Biochemist: The target is a chemotaxis phosphatase CheX-like domain-containing protein from Bacillota: MNIGEIKGIEFGNQFAKVIKDIMNSTSNLNLTVQNASEENEKEYPSFITGIMVLQGTRDVVLTLTFSKMAAAEIVKSLLGIKYDKMVDVEVYDTVMEITNMIAGRLKTAIIATGEHYQLTTPFVFVGANHFIGAKTRPIGIVKKFKDSHFEMLAGVFFL

The starting minibinder is: MKKKLEELLDEFLDQLEKAKDDPKKRLDYALRFYQKVEKSTNTAERTAASQVVGLAIFVFVTGGDDEDFKNFKKKARAIIDEAD

Here is the predicted structure of the unmutated complex.
Amino acid sequence: MNIGEIKGIEFGNQFAKVIKDIMNSTSNLNLTVQNASEENEKEYPSFITGIMVLQGTRDVVLTLTFSKMAAAEIVKSLLGIKYDKMVDVEVYDTVMEITNMIAGRLKTAIIATGEHYQLTTPFVFVGANHFIGAKTRPIGIVKKFKDSHFEMLAGVFFL
Amino acid sequence: MKKKLEELLDEFLDQLEKAKDDPKKRLDYALRFYQKVEKSTNTAERTAASQVVGLAIFVFVTGGDDEDFKNFKKKARAIIDEAD
Repeated sequence: MNIGEIKGIEFGNQFAKVIKDIMNSTSNLNLTVQNASEENEKEYPSFITGIMVLQGTRDVVLTLTFSKMAAAEIVKSLLGIKYDKMVDVEVYDTVMEITNMIAGRLKTAIIATGEHYQLTTPFVFVGANHFIGAKTRPIGIVKKFKDSHFEMLAGVFFL
Repeated sequence: MKKKLEELLDEFLDQLEKAKDDPKKRLDYALRFYQKVEKSTNTAERTAASQVVGLAIFVFVTGGDDEDFKNFKKKARAIIDEAD
């Protein structure tokens, strides 16, 4: 078992903790986590995905995917903007900000394990029915996070 | 201004075609593409480039096939064409 495989498993645990903590502090959500199946990913009504690259010995890609309703909930929580008054840039900026917070917290966790990573800026795109998963290379971890009124998908992929 | 962005996109798409078996190199090209546009004073251009890069990286990490890449190129062009 190589270092990348060990850190992949521990990274998944840290990943889930970071997302739960950030979403609780920013949006007052109490998320539970489960591993996403391919069926879960295909049926999730994906609307917007935030992307962060952590550059190191092996580059790591963080993905955060929200439905239209989930993104609206986050925007409302962070900006206080009602659903019917939201514009695209507010949604994009909010998703990018959440992505940056999660990636920054993950970088701190990785540094604690002795590896060094540099963050890119966050990126965001809109695309219905896109897949999140470890179905091909590189190896990835995809998790679903849910509360009674909220669901999101998140992935970590190793290049 | 917009013509330059279209030229940068053309270069980026060509680079991606040439590096189709090298996801690390494709990632490097995507980040370089963003860096070239990042200095623009035009917010619409920077936003468009960010979306193109995000989508490209998503296709690379989810293992997109030739059809996904073809669809990516179409979406990337549309995103750039709509930049003001």

Structural biologist: Every structure and outcome here reflects a computed prediction of the interface, not a laboratory measurement.

Biochemist: If G54M+L55I+F60K were made in the binder, would binding suffer?

Structural biologist: Yes, predicted binding suffers badly. Met54 reaches the target's Ile51, Phe125 and Ile132, but the binder shifts, with Ile55 leaving target Phe125 and Leu31 leaving target Thr120 and Phe123. A large side chain replacing glycine may push the surfaces out of register.

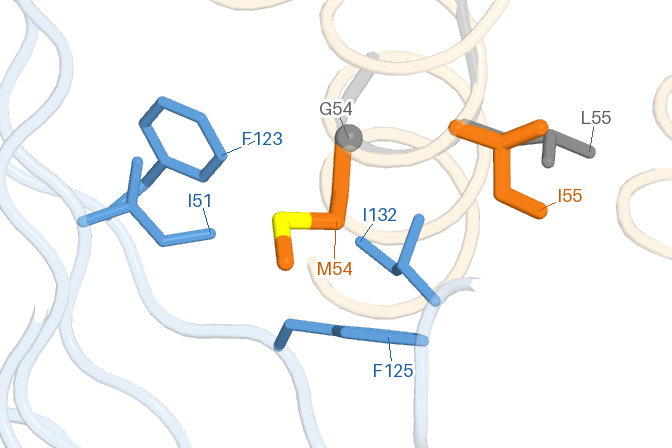
G54M+L55I near target Ile51, Phe123, Phe125 and Ile132, with the old binder overlaid on the new pose, old side chains gray, new ones orange and target residues blue. Each close-up shows one of several predicted models, with close polar atoms joined by dashes; the text goes by what most predictions agree on, which may be fewer bonds.

Biochemist: Say what Q51S+L55M+F58L does to the interaction.

Structural biologist: It loosens the predicted interaction. Ser51 gains hydrogen bonds to the target's backbone, and Met55 still meets target Phe125. But Phe58 covers the target's Thr49, Ile51, Phe125, His130, Phe131 and Ile132, whereas leucine keeps only the isoleucines. That broad patch probably suits a ring better.

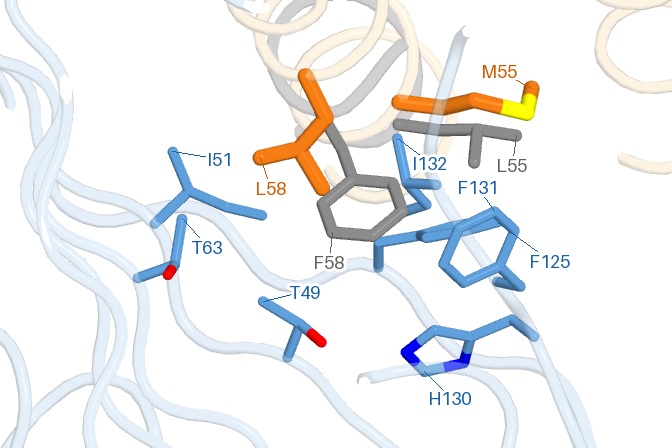
F58L+L55M beside target Ile51, Phe125, His130 and Ile132.

Biochemist: Does L27S+L31E+L55V improve recognition of the target?

Structural biologist: No, modelled recognition worsens sharply, and the binder docks differently. Leu27 lies against the target's Val53, Asp59 and Leu159, and Leu31 against its Thr120 and Phe123. Serine and glutamate give up those contacts, plausibly because they are too polar for a largely greasy surface.

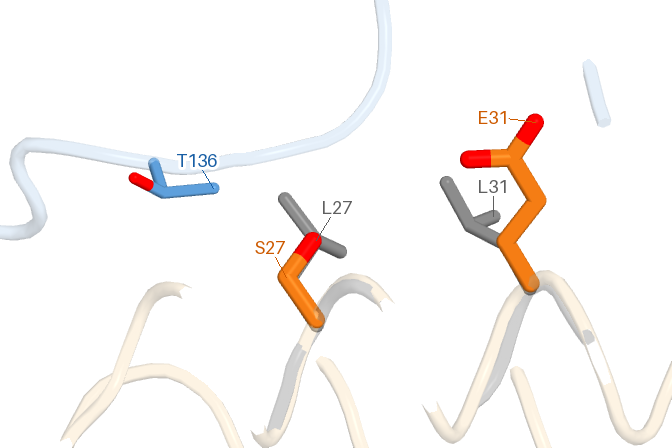
L27S+L31E with target Thr136, the old binder overlaid on the new pose.

Biochemist: Would the S50N+V53T+L55M variant lose its grip?

Structural biologist: No, its predicted grip tightens, and it becomes the incumbent. Where Ser50 only grazes the target, Asn50 hydrogen-bonds to the backbone of its Pro122 and Val124 and rests against its Phe123. Thr53 and Met55 preserve contact with target Phe123 and Phe125, respectively. The longer reach of asparagine's amide is a likely explanation, though it isn't tested alone.

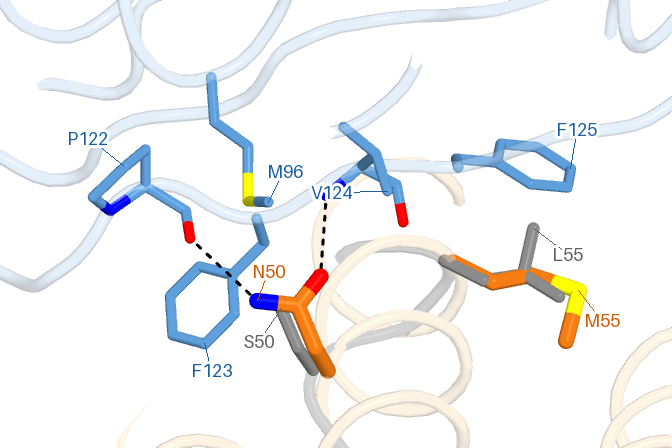
S50N+L55M beside target Pro122, Phe123, Val124 and Phe125.

Biochemist: What consequence does L27Y+Q51R+V59S have for binding?

Structural biologist: Binding is predicted to weaken. Tyr27 keeps the target's Val53 and Leu159 but loses its Asp59, and Ser59 gives up valine's contact with target Ile132. Arg51 reaches target Tyr92, apparently without compensating.

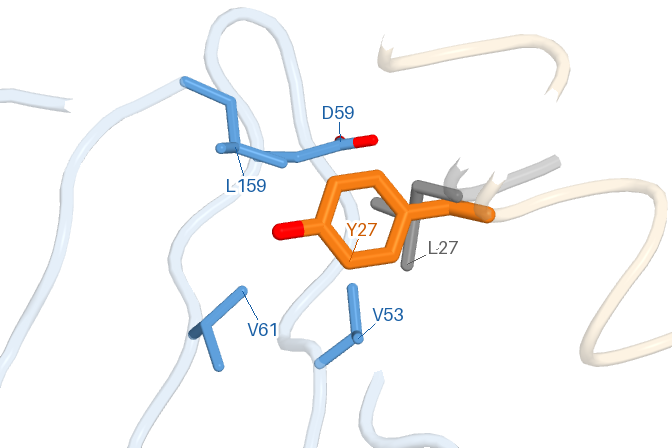
L27Y beside target Val53, Asp59, Val61 and Leu159.

Biochemist: If N50D+M55N+T62D were made, would binding suffer?

Structural biologist: Yes, severely in the prediction, which finds no reliable binding arrangement. Aspartate lacks the amide with which Asn50 can donate hydrogen bonds. The other edits put more polar groups where the incumbent touches target Phe125 and Ile132, so any of them could contribute.

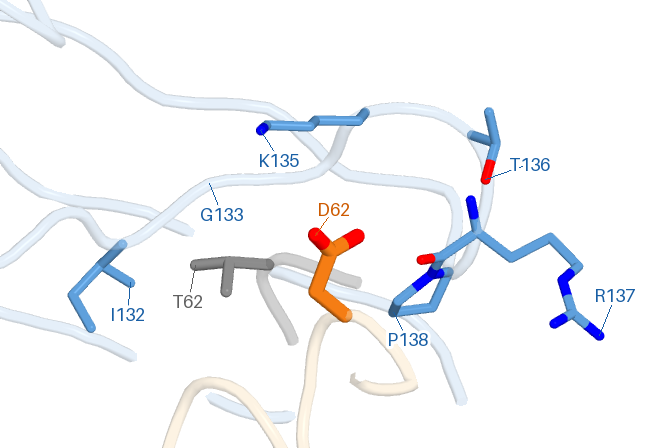
T62D near target Ile132, Thr136 and Arg137.

Biochemist: What does L31V+M55I+F58Y do to the interaction?

Structural biologist: The modelled interaction loosens. Tyr58 keeps phenylalanine's contacts and adds target Ile51, while Ile55 still touches target Phe125. The shorter Val31, however, retains target Thr120 but misses Phe123, which may be the cost.

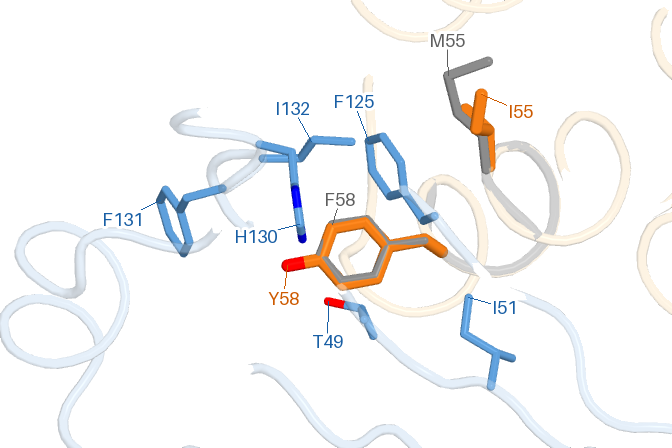
F58Y+M55I beside target Thr49, Ile51, Phe125, His130 and Ile132.

Biochemist: Does Y34M+T53S+G54E improve recognition?

Structural biologist: No, predicted recognition is far worse, with no dependable placement of the binder. In the incumbent, Tyr34 and Thr53 both lean on target Phe123, and Gly54 sits near target Ile51, Phe123 and Phe125. Glutamate there would presumably crowd a hydrophobic surface and bury a charge.

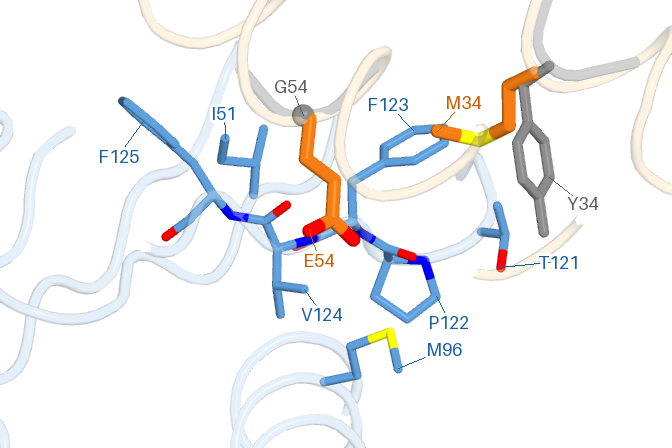
G54E+Y34M near target Ile51, Phe123 and Phe125, the variant overlaid on the earlier pose.

Biochemist: Would the N42S+F58Y+F60I variant lose its grip?

Structural biologist: No, its computed grip tightens, making it the incumbent. Tyr58 again adds target Ile51 to the ring's contacts. Position 42 stays clear of the target, and position 60 merely brushes its Pro138 before and after. Tyrosine makes the visible difference, but it also appears in the losing L31V+M55I+F58Y, so the credit is uncertain.

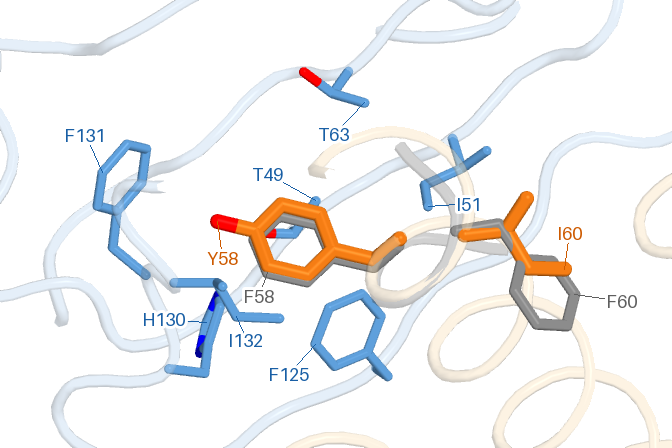
F58Y+F60I with target Thr49, Ile51, Phe125, His130 and Ile132.

Biochemist: What consequence does L31T+I57F+T62V have?

Structural biologist: Predicted binding becomes much weaker. Leu31 now spans the target's Val53, Gln55, Thr120 and Phe123, whereas threonine only skims Gln55. Phe57 trades target Val61 for Val53, and Val62 gains a backbone hydrogen bond with target Arg137. Shortening position 31 again looks costly.

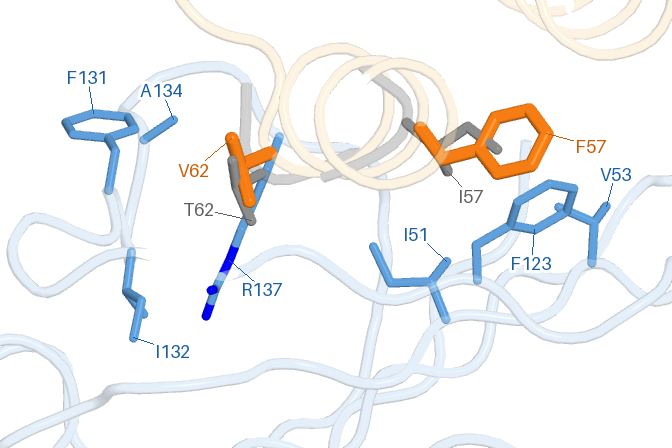
I57F+T62V near target Ile51, Val53, Phe123 and Arg137.

Biochemist: Would binding suffer with D21V+D28E+N50E?

Structural biologist: Yes, it is expected to suffer. Position 21 makes no lasting contact either way, and Glu28 removes a close approach of like charges with target Asp59. Yet Glu50, while still touching target Phe123, loses asparagine's hydrogen bonds to the target's backbone, which probably matters more.

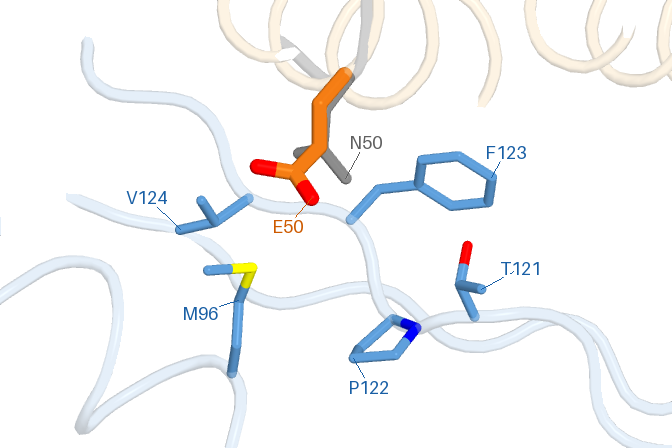
N50E beside target Pro122, Phe123 and Val124.

Biochemist: Say what N50V+I57G+Y58L does to the interaction.

Structural biologist: It greatly loosens the predicted interaction, and the binder moves. Val50 has no hydrogen-bonding side chain and instead meets target Tyr92 and Met96. Glycine all but erases Ile57's contacts with target Ile51, Val61 and Phe123, and Leu58 keeps only target Phe125 and Ile132.

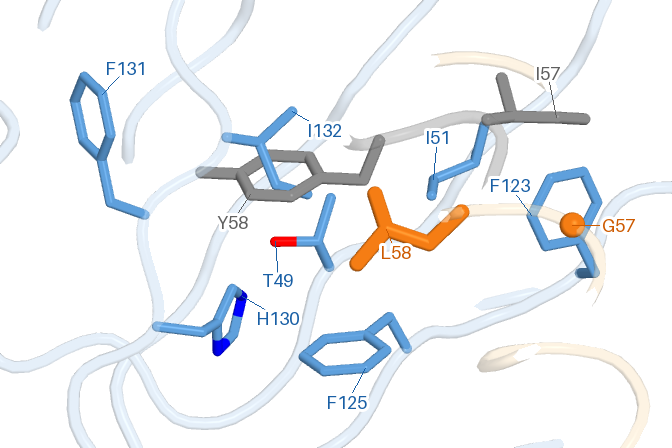
Y58L+I57G near target Ile51, Phe123, Phe125 and Ile132.

Biochemist: Does Y34H+Q51Y+I60M improve recognition?

Structural biologist: No, modelled recognition worsens. His34 keeps target Phe123 but loses Thr121, Tyr51 gains firmer contact with target Tyr92 and Val124, and Met60 remains peripheral. These contacts don't clearly explain the decline.

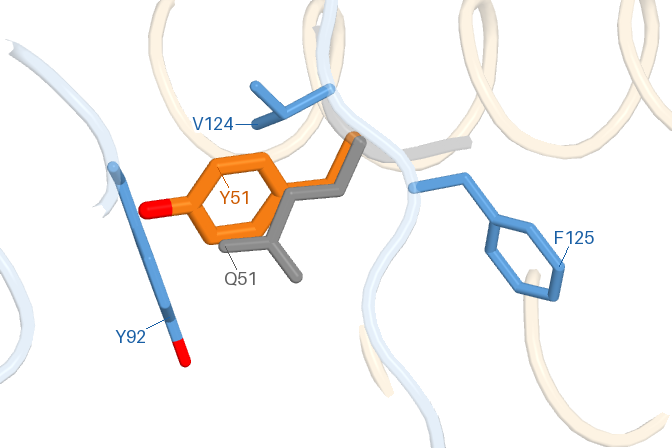
Q51Y beside target Tyr92, Val124 and Phe125.

Biochemist: Would the K24I+L27I+D68E variant lose its grip?

Structural biologist: Yes, its predicted grip loosens greatly as the binder shifts. Ile24 cannot form lysine's salt bridge with target Asp59, and Glu68 leaves target Ile132. Ile27 only grazes target Val53 and Leu159, suggesting that leucine's shape matters as well as its greasiness.

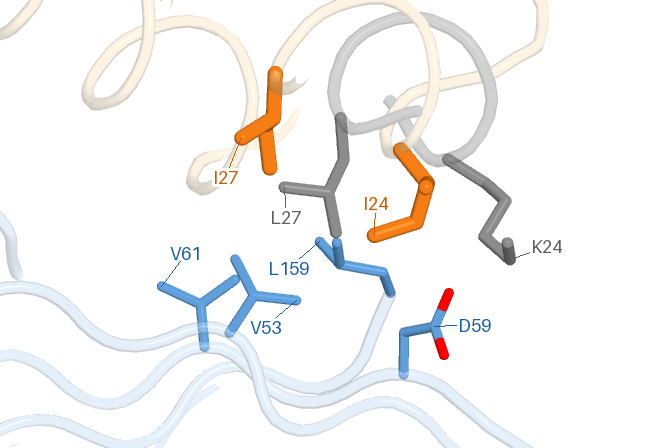
L27I+K24I beside target Val53, Asp59, Val61 and Leu159.

Biochemist: What consequence does L27R+L31Y+G63P have?

Structural biologist: Predicted binding becomes far weaker, and no trustworthy arrangement emerges. Arginine and tyrosine may be too bulky or polar to replace the leucines around target Val53, while proline could strain the binder's loop.

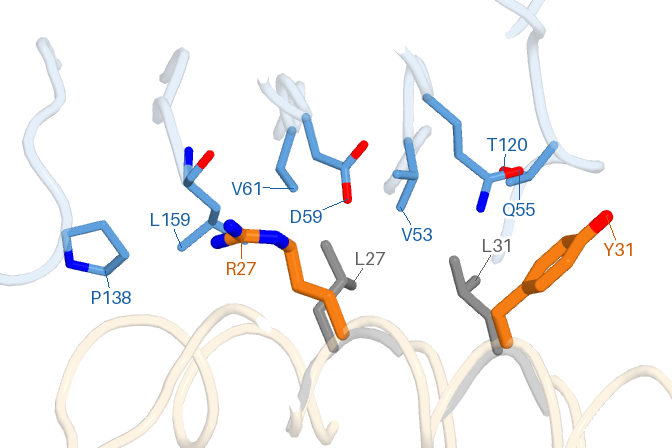
L27R+L31Y near target Val53, Gln55, Thr120 and Leu159, the variant overlaid on the earlier pose.

Biochemist: Which design is best overall?

Structural biologist: The incumbent, carrying S50N+V53T+L55M and N42S+F58Y+F60I. It is predicted to bind far better than the start, with a confidently modelled interface: MKKKLEELLDEFLDQLEKAKDDPKKRLDYALRFYQKVEKSTSTAERTAANQVTGMAIYVIVTGGDDEDFKNFKKKARAIIDEAD

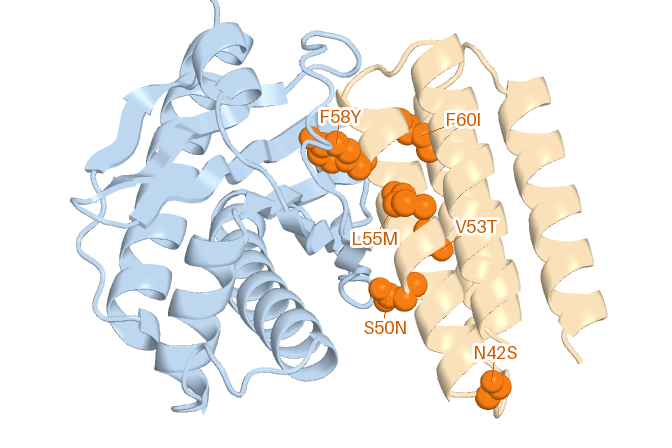
The final complex, target pale blue and binder pale orange, with side chains that differ from the start as orange spheres.

Biochemist: What does this target want from a binder?

Structural biologist: The predictions favor closely fitted hydrophobic side chains across its strands. That means binder Leu27 and Leu31 around target Val53, Tyr34 and Thr53 against target Phe123, Met55 against target Phe125, and Ile57 and Val61 around target Val61. Binder position 58 prefers an aromatic ring spanning target Ile51, Phe125 and Ile132. Two polar contacts complete the fit: binder Asn50 with the target's backbone, and binder Lys24 with target Asp59.

Because edits come in groups, each preference is an inference. Still, the predictions argue against replacing either leucine, enlarging Gly54, putting leucine at 58 or an acid at 50, and introducing charges against the greasy face.